The target was a BrnT family toxin from Nostocales: MLESVNGFDWDKGNSAKCWNRVSKEEIEYLFQQSGVLIAPDIKHSQDEDRYLAIGISSQQKYIFVAFTLRNKQDEILIRPISARYMRDTEVQKYGQNFPKT

The starting binder was a nanobody (VHH): QVQLVESGGGLVQPGGSLRLSCVASGFTFNVLFTNWFRQAPGKEREFVAGVDYVRNKTYYADSVKGRFTVSRDDAKNTVYLQMNSLKPEDTGVYYCKRFEIGGGSSLWGQGTQVTVSS

Backbone model:
Amino acid sequence: MLESVNGFDWDKGNSAKCWNRVSKEEIEYLFQQSGVLIAPDIKHSQDEDRYLAIGISSQQKYIFVAFTLRNKQDEILIRPISARYMRDTEVQKYGQNFPKT
Amino acid sequence: QVQLVESGGGLVQPGGSLRLSCVASGFTFNVLFTNWFRQAPGKEREFVAGVDYVRNKTYYADSVKGRFTVSRDDAKNTVYLQMNSLKPEDTGVYYCKRFEIGGGSSLWGQGTQVTVSS
């Protein structure tokens, strides 16, 4: 097996917020794409280091996910904090700066 | 899977210096960080220092601040730990751990022994 898959930290605190806007499957798919853009989330890094993941979903829509990391039982898990599809105006303004996945 | 090899350990007197290397090979994805850990006999593995590639930020345990420096050579997929002013309490096996989006965490390697003794 040449592929590796990150694990995810989902609980009541983050799942409802994220899954109401972007399904669990589309969020997890984003993190498997070679073209995902990872950037620091400077605006929201007050209590913990946060990151932004930006890329194209399996439905060819741009997704924006804020996330942090959790260490559980010697594994490092991705913990999504918020997720949304980008609006058409955002895609028109920023879409040309993202690699295709 | 990413394989990491630690090297550069040895026996050194207090006040001495060593430079450790952590070389990554295999699949690479979007790397987020590489951290150094150490483990003394009978104790749990503890964080020493690390680098966050996305934030371009290094961090250090309080016990090593001012004495240890992390650096990287991305062309060689290598992270270094420069250890100065070594103390007996720095003795242990040093390991590195790498985390990648898409790739997950690296496996623990064999580590490299550092012994600080007069």

The site centered on strands of the toxin bearing Ile38, Tyr51, Phe67, Leu69, Ile76 and Ile78, flanked by helical Phe31 and loops containing Asn6 and Asp49. The nanobody's CDR1 lay against the strands, CDR2 around target Tyr51 and Asp49, and CDR3 across the hydrophobic surface toward target Asn6. Residues are numbered sequentially along each chain, not by an antibody scheme.

All structures and binding outcomes here were computed, and none was tested by experiment. Each candidate was made by mutating the incumbent, the best nanobody so far, and was compared with it.

The first candidate carried Arg55Lys in CDR2. The arginine formed a salt bridge with target Asp49, hydrogen-bonded to Ser45 and the Arg50 backbone, and packed against Pro40 and Tyr51. Predicted binding was weaker, and the starting design stayed. No reliable pose emerged. Lysine keeps the charge, but probably could not replace the flat guanidinium group, which donates hydrogen bonds in several directions.

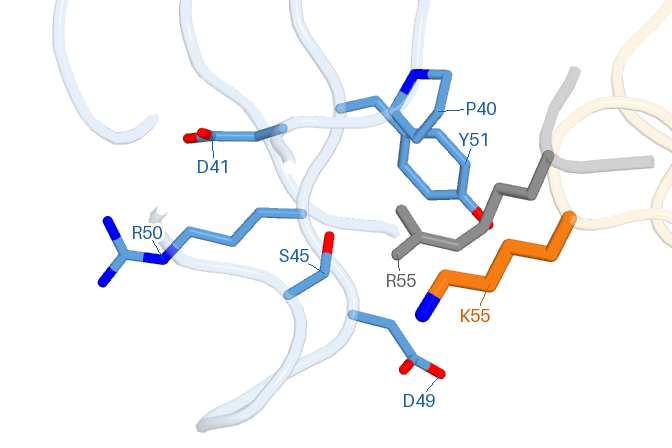
Arg55Lys near target Ser45, Asp49 and Tyr51, with the old side chain gray, the new one orange and target residues blue. Only one of the repeated predictions is pictured each time, with dashes for its possible hydrogen bonds; the discussion ignores those that don't recur across predictions.

Phe33Leu in CDR1 was next paired with Ser105Gly in CDR3. The phenylalanine rested on target Leu69 and Ile76, while the serine only grazed Ile76. This candidate ranked far better and became the incumbent. Leu33 kept the contact with target Leu69, and Gly105 lay lightly against Ser4 and Asn6. Binder Leu32 gained packing on target Ile38, and binder Lys97 reached Ile76 and the Asp74 backbone. Trimming bulk may have let the loops settle, though neither mutation could be credited alone.

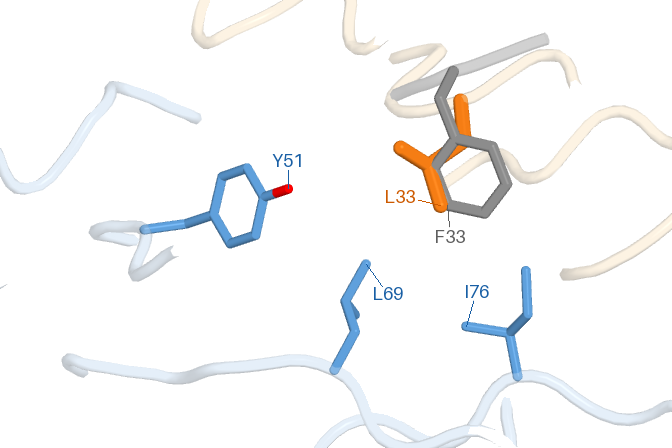
Phe33Leu beside target Tyr51, Leu69 and Ile76.

Gly102Asn altered a CDR3 residue whose backbone hydrogen-bonded to that of target Phe31. The candidate was predicted to bind much more weakly and was discarded. It could not be placed with confidence. Possibly a polar amide suited this spot poorly, next to the hydrophobic contacts of binder Ile101.

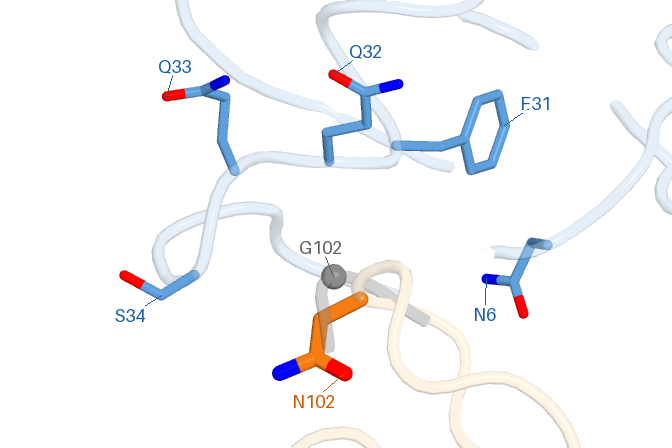
Gly102Asn near target Phe31, Gln32, Gln33 and Ser34.

Another candidate combined Gly102Met, Gly104Ala and Leu107Arg in CDR3. Gly102 made the backbone bond to target Phe31, Gly104 skimmed target Ser4 through Asn6, and Leu107 brushed the toxin's first residues. It ranked far worse, leaving the incumbent in place. With no dependable pose, the loss could not be traced to any one mutation.

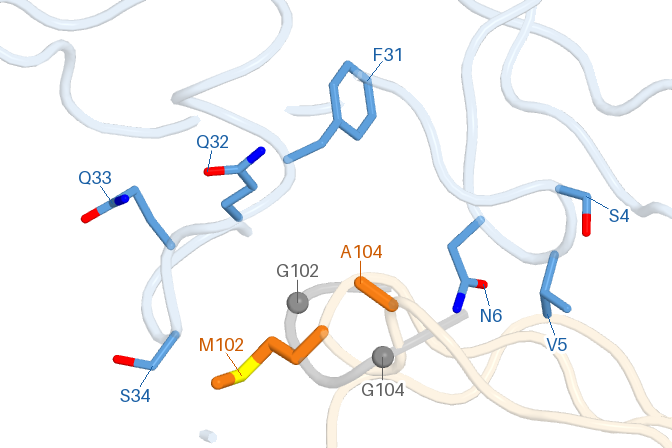
Gly102Met and Gly104Ala, with target Ser4 through Asn6 and Phe31 through Ser34.

Arg55Lys was then tried in the Leu33 background, where the arginine bonded to target Ser45, paired with Asp49 and packed on Tyr51. The result was expected to be a weaker binder and was dropped. Lysine still touched target Tyr51 and found the Glu48 backbone, but the salt bridge vanished. So did hydrogen bonds from binder Tyr59 to target Asp49 and from the binder's Glu100 backbone to target Asn6. Positive charge alone apparently could not hold this network together.

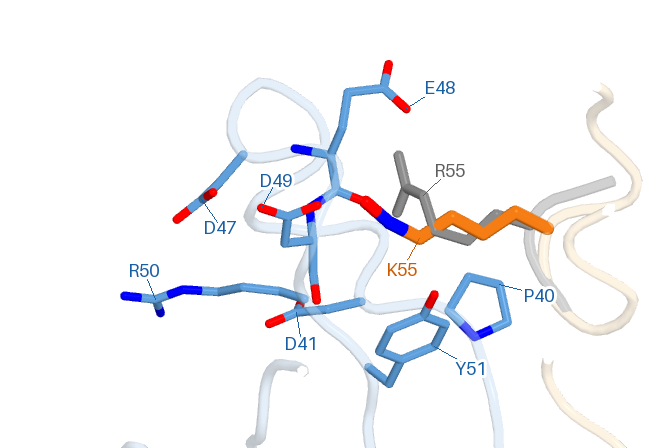
Arg55Lys among target Glu48, Asp49 and Tyr51.

Arg55Phe came together with Phe99Tyr in CDR3. Arg55 engaged target Ser45, Asp49 and Tyr51, and Phe99 covered target Leu69 and Ile76. Predicted binding was much weaker, so neither was kept. The pose was uncertain. Phenylalanine cannot form a salt bridge, and tyrosine brings a hydroxyl to a nonpolar patch, so either could have been responsible.

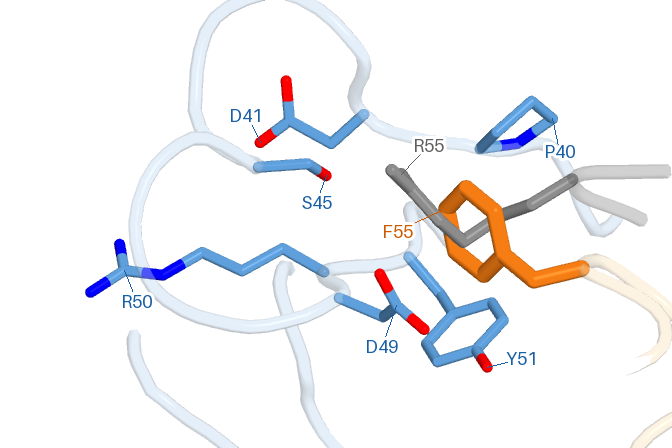
Arg55Phe near target Pro40, Ser45, Asp49 and Tyr51.

Gly102Pro replaced the glycine whose backbone bonded to target Phe31. The candidate was predicted to bind more tightly and took over as incumbent. Proline gave up that bond and packed against target Gln32, Gln33 and Ser34. The backbone of binder Gly103 gained a hydrogen bond to target Asn6, although binder Lys97 lost its contacts. Since asparagine had fared badly here, the gain probably reflected proline's compact ring and its restraint of a flexible loop.

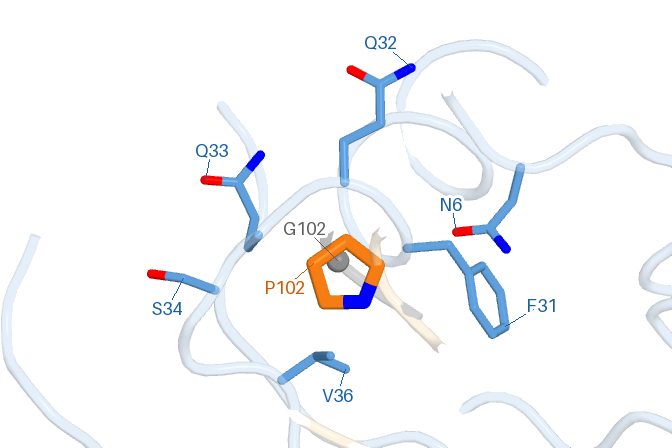
Gly102Pro against target Gln32, Gln33 and Ser34.

Phe29Ser in CDR1 accompanied Gly104Arg. The phenylalanine packed on target Ser34, and the glycine just reached target Asn6. The pair ranked far worse and was rejected. Ser29 made no steady contact, while Arg104 bonded to the target's Asn6 backbone and packed on Ile78. The pose shifted, and binder Gly103 lost its bond to Asn6. The arginine's new contacts may have come at the expense of the wider fit, or the missing aromatic ring may have mattered more.

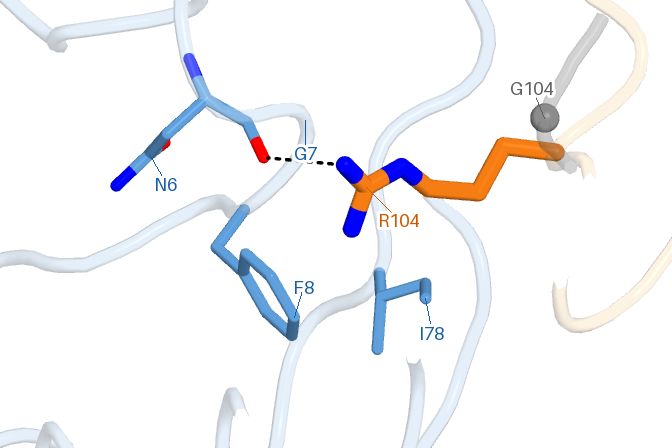
Gly104Arg near target Asn6, Gly7, Phe8 and Ile78.

Arg55Lys was applied to the Pro102 incumbent, whose arginine packed on target Tyr51 and formed a salt bridge with Asp49. Predicted binding was far weaker, and arginine remained. No credible pose was found. The same result in different backgrounds suggested that this pocket depended on arginine's shape and reach.

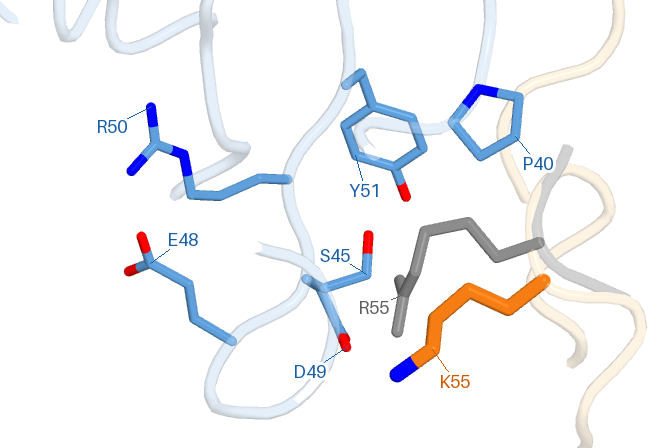
Arg55Lys near target Asp49 and Tyr51, with the variant laid onto the earlier design's pose.

Asn30Asp, Val54Ile and Ile101Arg changed one residue in each CDR. Asn30 hydrogen-bonded to the target's Val36 backbone, Val54 packed on target Ile38 through Pro40 and Tyr51, and Ile101 nestled among target Phe31, Ile38, Phe67 and Ile78. This candidate was expected to be a much weaker binder and went no further. Its placement was unresolved. A charge in the hydrophobic pocket was a plausible cause, but aspartate also lacks asparagine's side-chain hydrogen-bond donor.

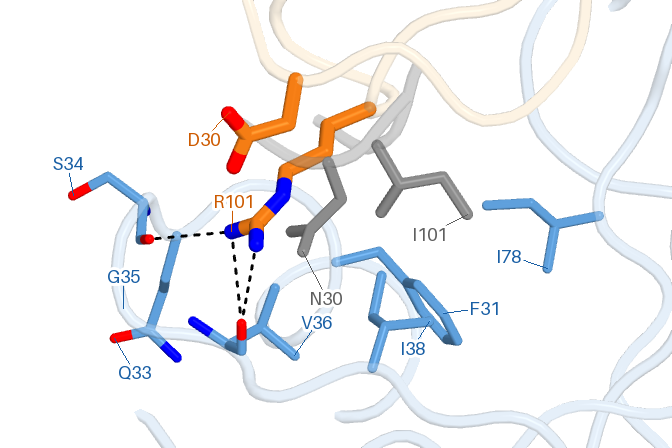
Ile101Arg and Asn30Asp, with target Phe31, Val36, Ile38 and Ile78.

Asn30Phe, Tyr59Val and Gly103Thr followed. Asn30 bonded to the target's Val36 backbone and touched Ile38, Tyr59 in CDR2 bonded to target Asp49, and the Gly103 backbone bonded to target Asn6. The combination ranked far worse and was set aside. No pose could be trusted. The first two mutations removed hydrogen-bonding groups and the third may have strained the loop, but their effects were inseparable.

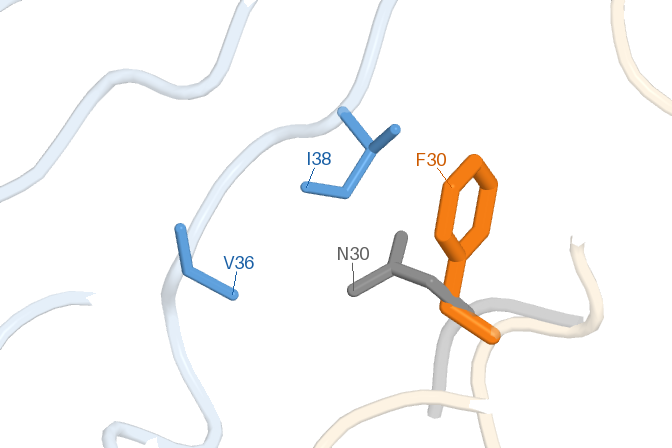
Asn30Phe beside target Val36 and Ile38, with the variant laid onto the earlier design's pose.

The next candidate carried Leu32Ile, Gly104Pro and Gly105Ser. Leu32 in CDR1 packed on target Ile38, Tyr51 and Phe67, Gly104 grazed target Asn6, and Gly105 had no steady partner. Predicted binding was stronger, making this the new incumbent. Ile32 retained target Ile38 and Tyr51, and Pro104 packed on Ser4. The restored Ser105 bonded to the target's Gly7 backbone, packed on Glu75 and paired backbone to backbone with Ile76. Binder Gly103 paired similarly with target Asn6, and binder Lys97 regained target Asp74 and Ile76. A stiffer CDR3 may have positioned serine to make bonds it had lacked at the start, though no mutation was isolated.

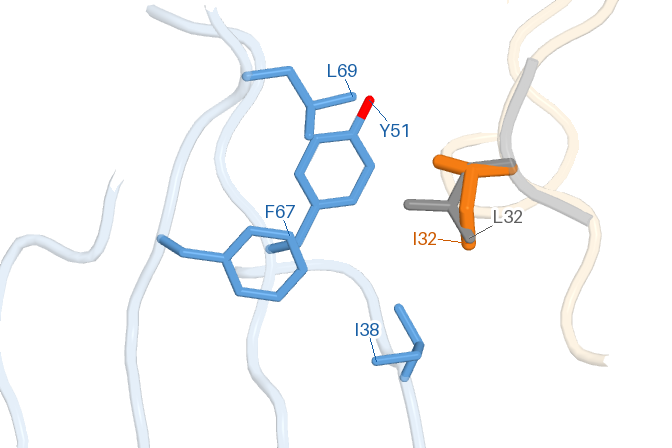
Leu32Ile among target Ile38, Tyr51, Phe67 and Leu69.

Lys97Trp and Phe99Val altered the start of CDR3. Both original residues packed on target Ile76, with the lysine also bonding to the Asp74 backbone and the phenylalanine covering Leu69. The candidate was predicted to bind far more weakly and was not retained. It lacked a convincing pose. Tryptophan may have crowded the surface, or valine may have been too short to cover it.

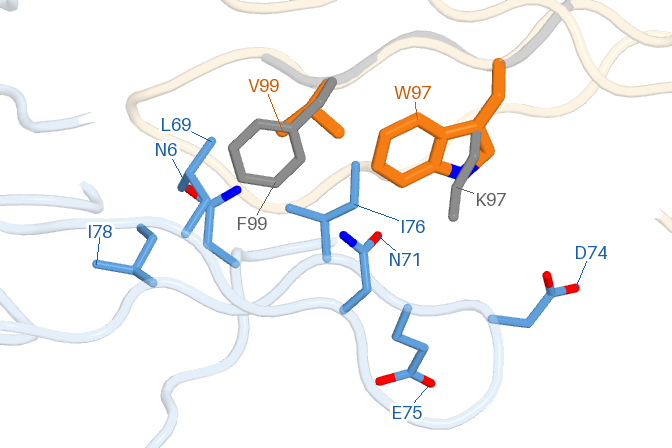
Lys97Trp and Phe99Val near target Leu69, Asp74 and Ile76, with the variant laid onto the earlier design's pose.

Phe29Leu was combined with Ser106Ile in CDR3. Phe29 lay on target Leu2 and Ser34, while Ser106 bonded to the target's Asp74 backbone and packed on Glu75. They ranked far worse, and the incumbent stood. Leu29 kept only target Ser34, and Ile106 packed on Glu75 and Ile76 without the hydrogen bond. Binder Pro104 gained target Phe8 and Ile78, and binder Gly103 bonded to Phe31, but binder Arg55, Lys97 and Glu100 each lost a hydrogen bond. The added packing apparently did not repay these losses.

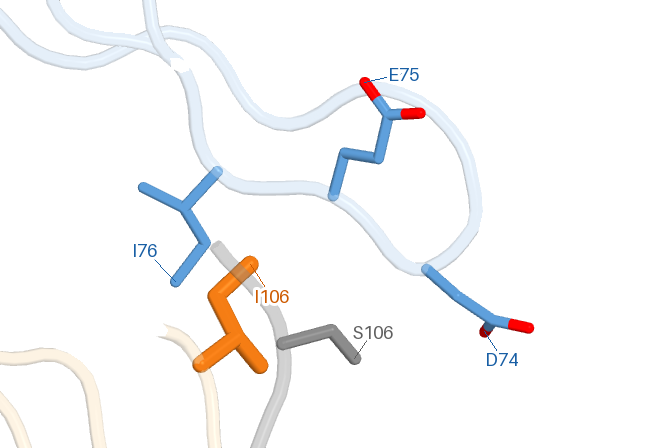
Ser106Ile beside target Asp74, Glu75 and Ile76.

Asp52Asn in CDR2 was tried with Ile101Asn. Asp52 hydrogen-bonded to target Tyr51 but sat near the like-charged Asp49, and Ile101 occupied the pocket lined by target Phe31, Ile38, Phe67 and Ile78. Predicted binding fell sharply, and both were discarded. The complex had no well-defined pose. A polar residue in that pocket probably outweighed any relief of charge repulsion, although Asp52Asn was never tested alone.

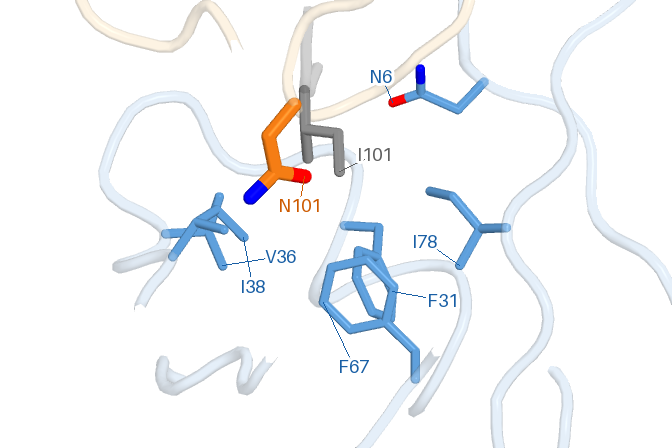
Ile101Asn among target Phe31, Ile38, Phe67 and Ile78, with the variant laid onto the earlier design's pose.

Phe29Ile, Asn30Lys and Ser105Ala came next. Phe29 packed on target Leu2 and Ser34, Asn30 engaged target Val36 and Ile38, and Ser105 linked target Gly7, Glu75 and Ile76. The candidate was expected to be a far weaker binder and was rejected. Neither new CDR1 residue held a steady contact, and Ala105 merely brushed target Val5. Binder Pro104 also left target Ser4, and binder Ser106 lost its bond to Asp74. Both loops appeared to have loosened.

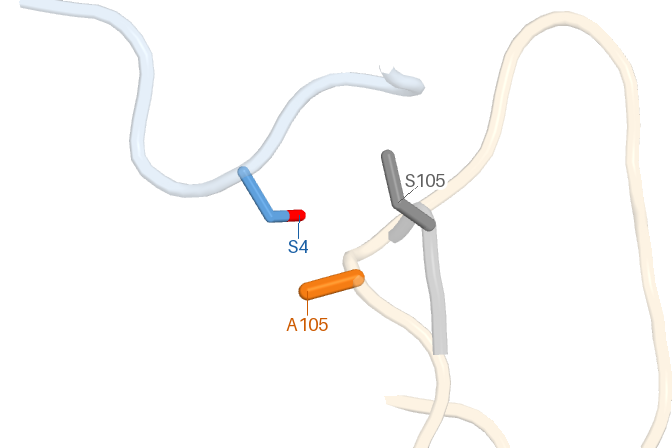
Ser105Ala near target Ser4, with the old binder laid onto the new pose.

Ile32Val and Ser105Gly each shortened a side chain. Ile32 packed on target Ile38 and Tyr51, and Ser105 bonded to the backbones of target Gly7 and Ile76. This candidate ranked worse and was not adopted. Val32 lost target Ile38, and Gly105 only skimmed Val5 and Glu75. Binder Ser106 gained a bond to target Glu75, but binder Pro104 lost Ser4 and binder Arg55 lost the Ser45 backbone. Ser105Gly had earlier been part of a large gain, so its effect may have depended on the surrounding loop or on its partner mutation.

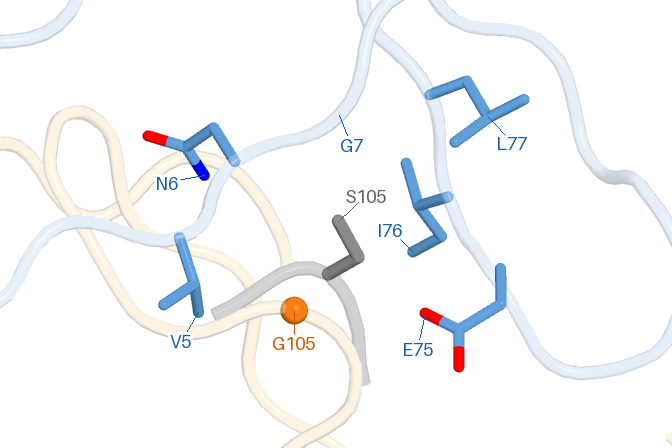
Ser105Gly near target Val5, Gly7, Glu75 and Ile76.

The best design overall carried Leu32Ile, Phe33Leu, Gly102Pro and Gly104Pro, with position 105 back at serine. It ranked far better than the start and had a confidently predicted interface: QVQLVESGGGLVQPGGSLRLSCVASGFTFNVILTNWFRQAPGKEREFVAGVDYVRNKTYYADSVKGRFTVSRDDAKNTVYLQMNSLKPEDTGVYYCKRFEIPGPSSLWGQGTQVTVSS

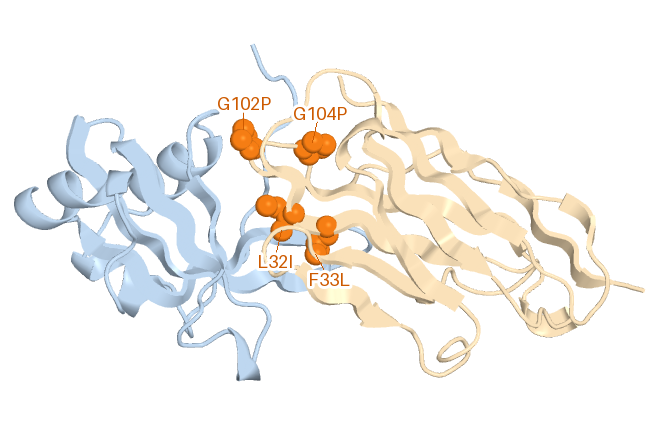
The final complex, with the target pale blue, the binder pale orange and side chains that differ from the start as orange spheres.

The predictions favored nonpolar side chains over this toxin's strands: binder Ile101 in the pocket of target Phe31, Ile38, Phe67 and Ile78, binder Phe99 and Leu33 at target Leu69, and binder Ile32 and Val54 against target Ile38 and Tyr51. Around that core, they favored binder Phe29 on target Leu2 and Ser34, and hydrogen bonds from binder Arg55 and Tyr59 to target Asp49, Asn30 to the target's Val36 backbone, and Lys97 and Ser106 to its Asp74 backbone. In CDR3, they favored prolines flanking Gly103, followed by Ser105 to bond with the target's backbone.

The clearest evidence, from single mutations, supported arginine over lysine at binder position 55, and proline over glycine or asparagine at 102. Combined mutations suggested, less firmly, avoiding polar or charged residues at 101, replacing Phe29 or Asn30, or trading the hydrogen bonds at the interface's rim for hydrophobic bulk.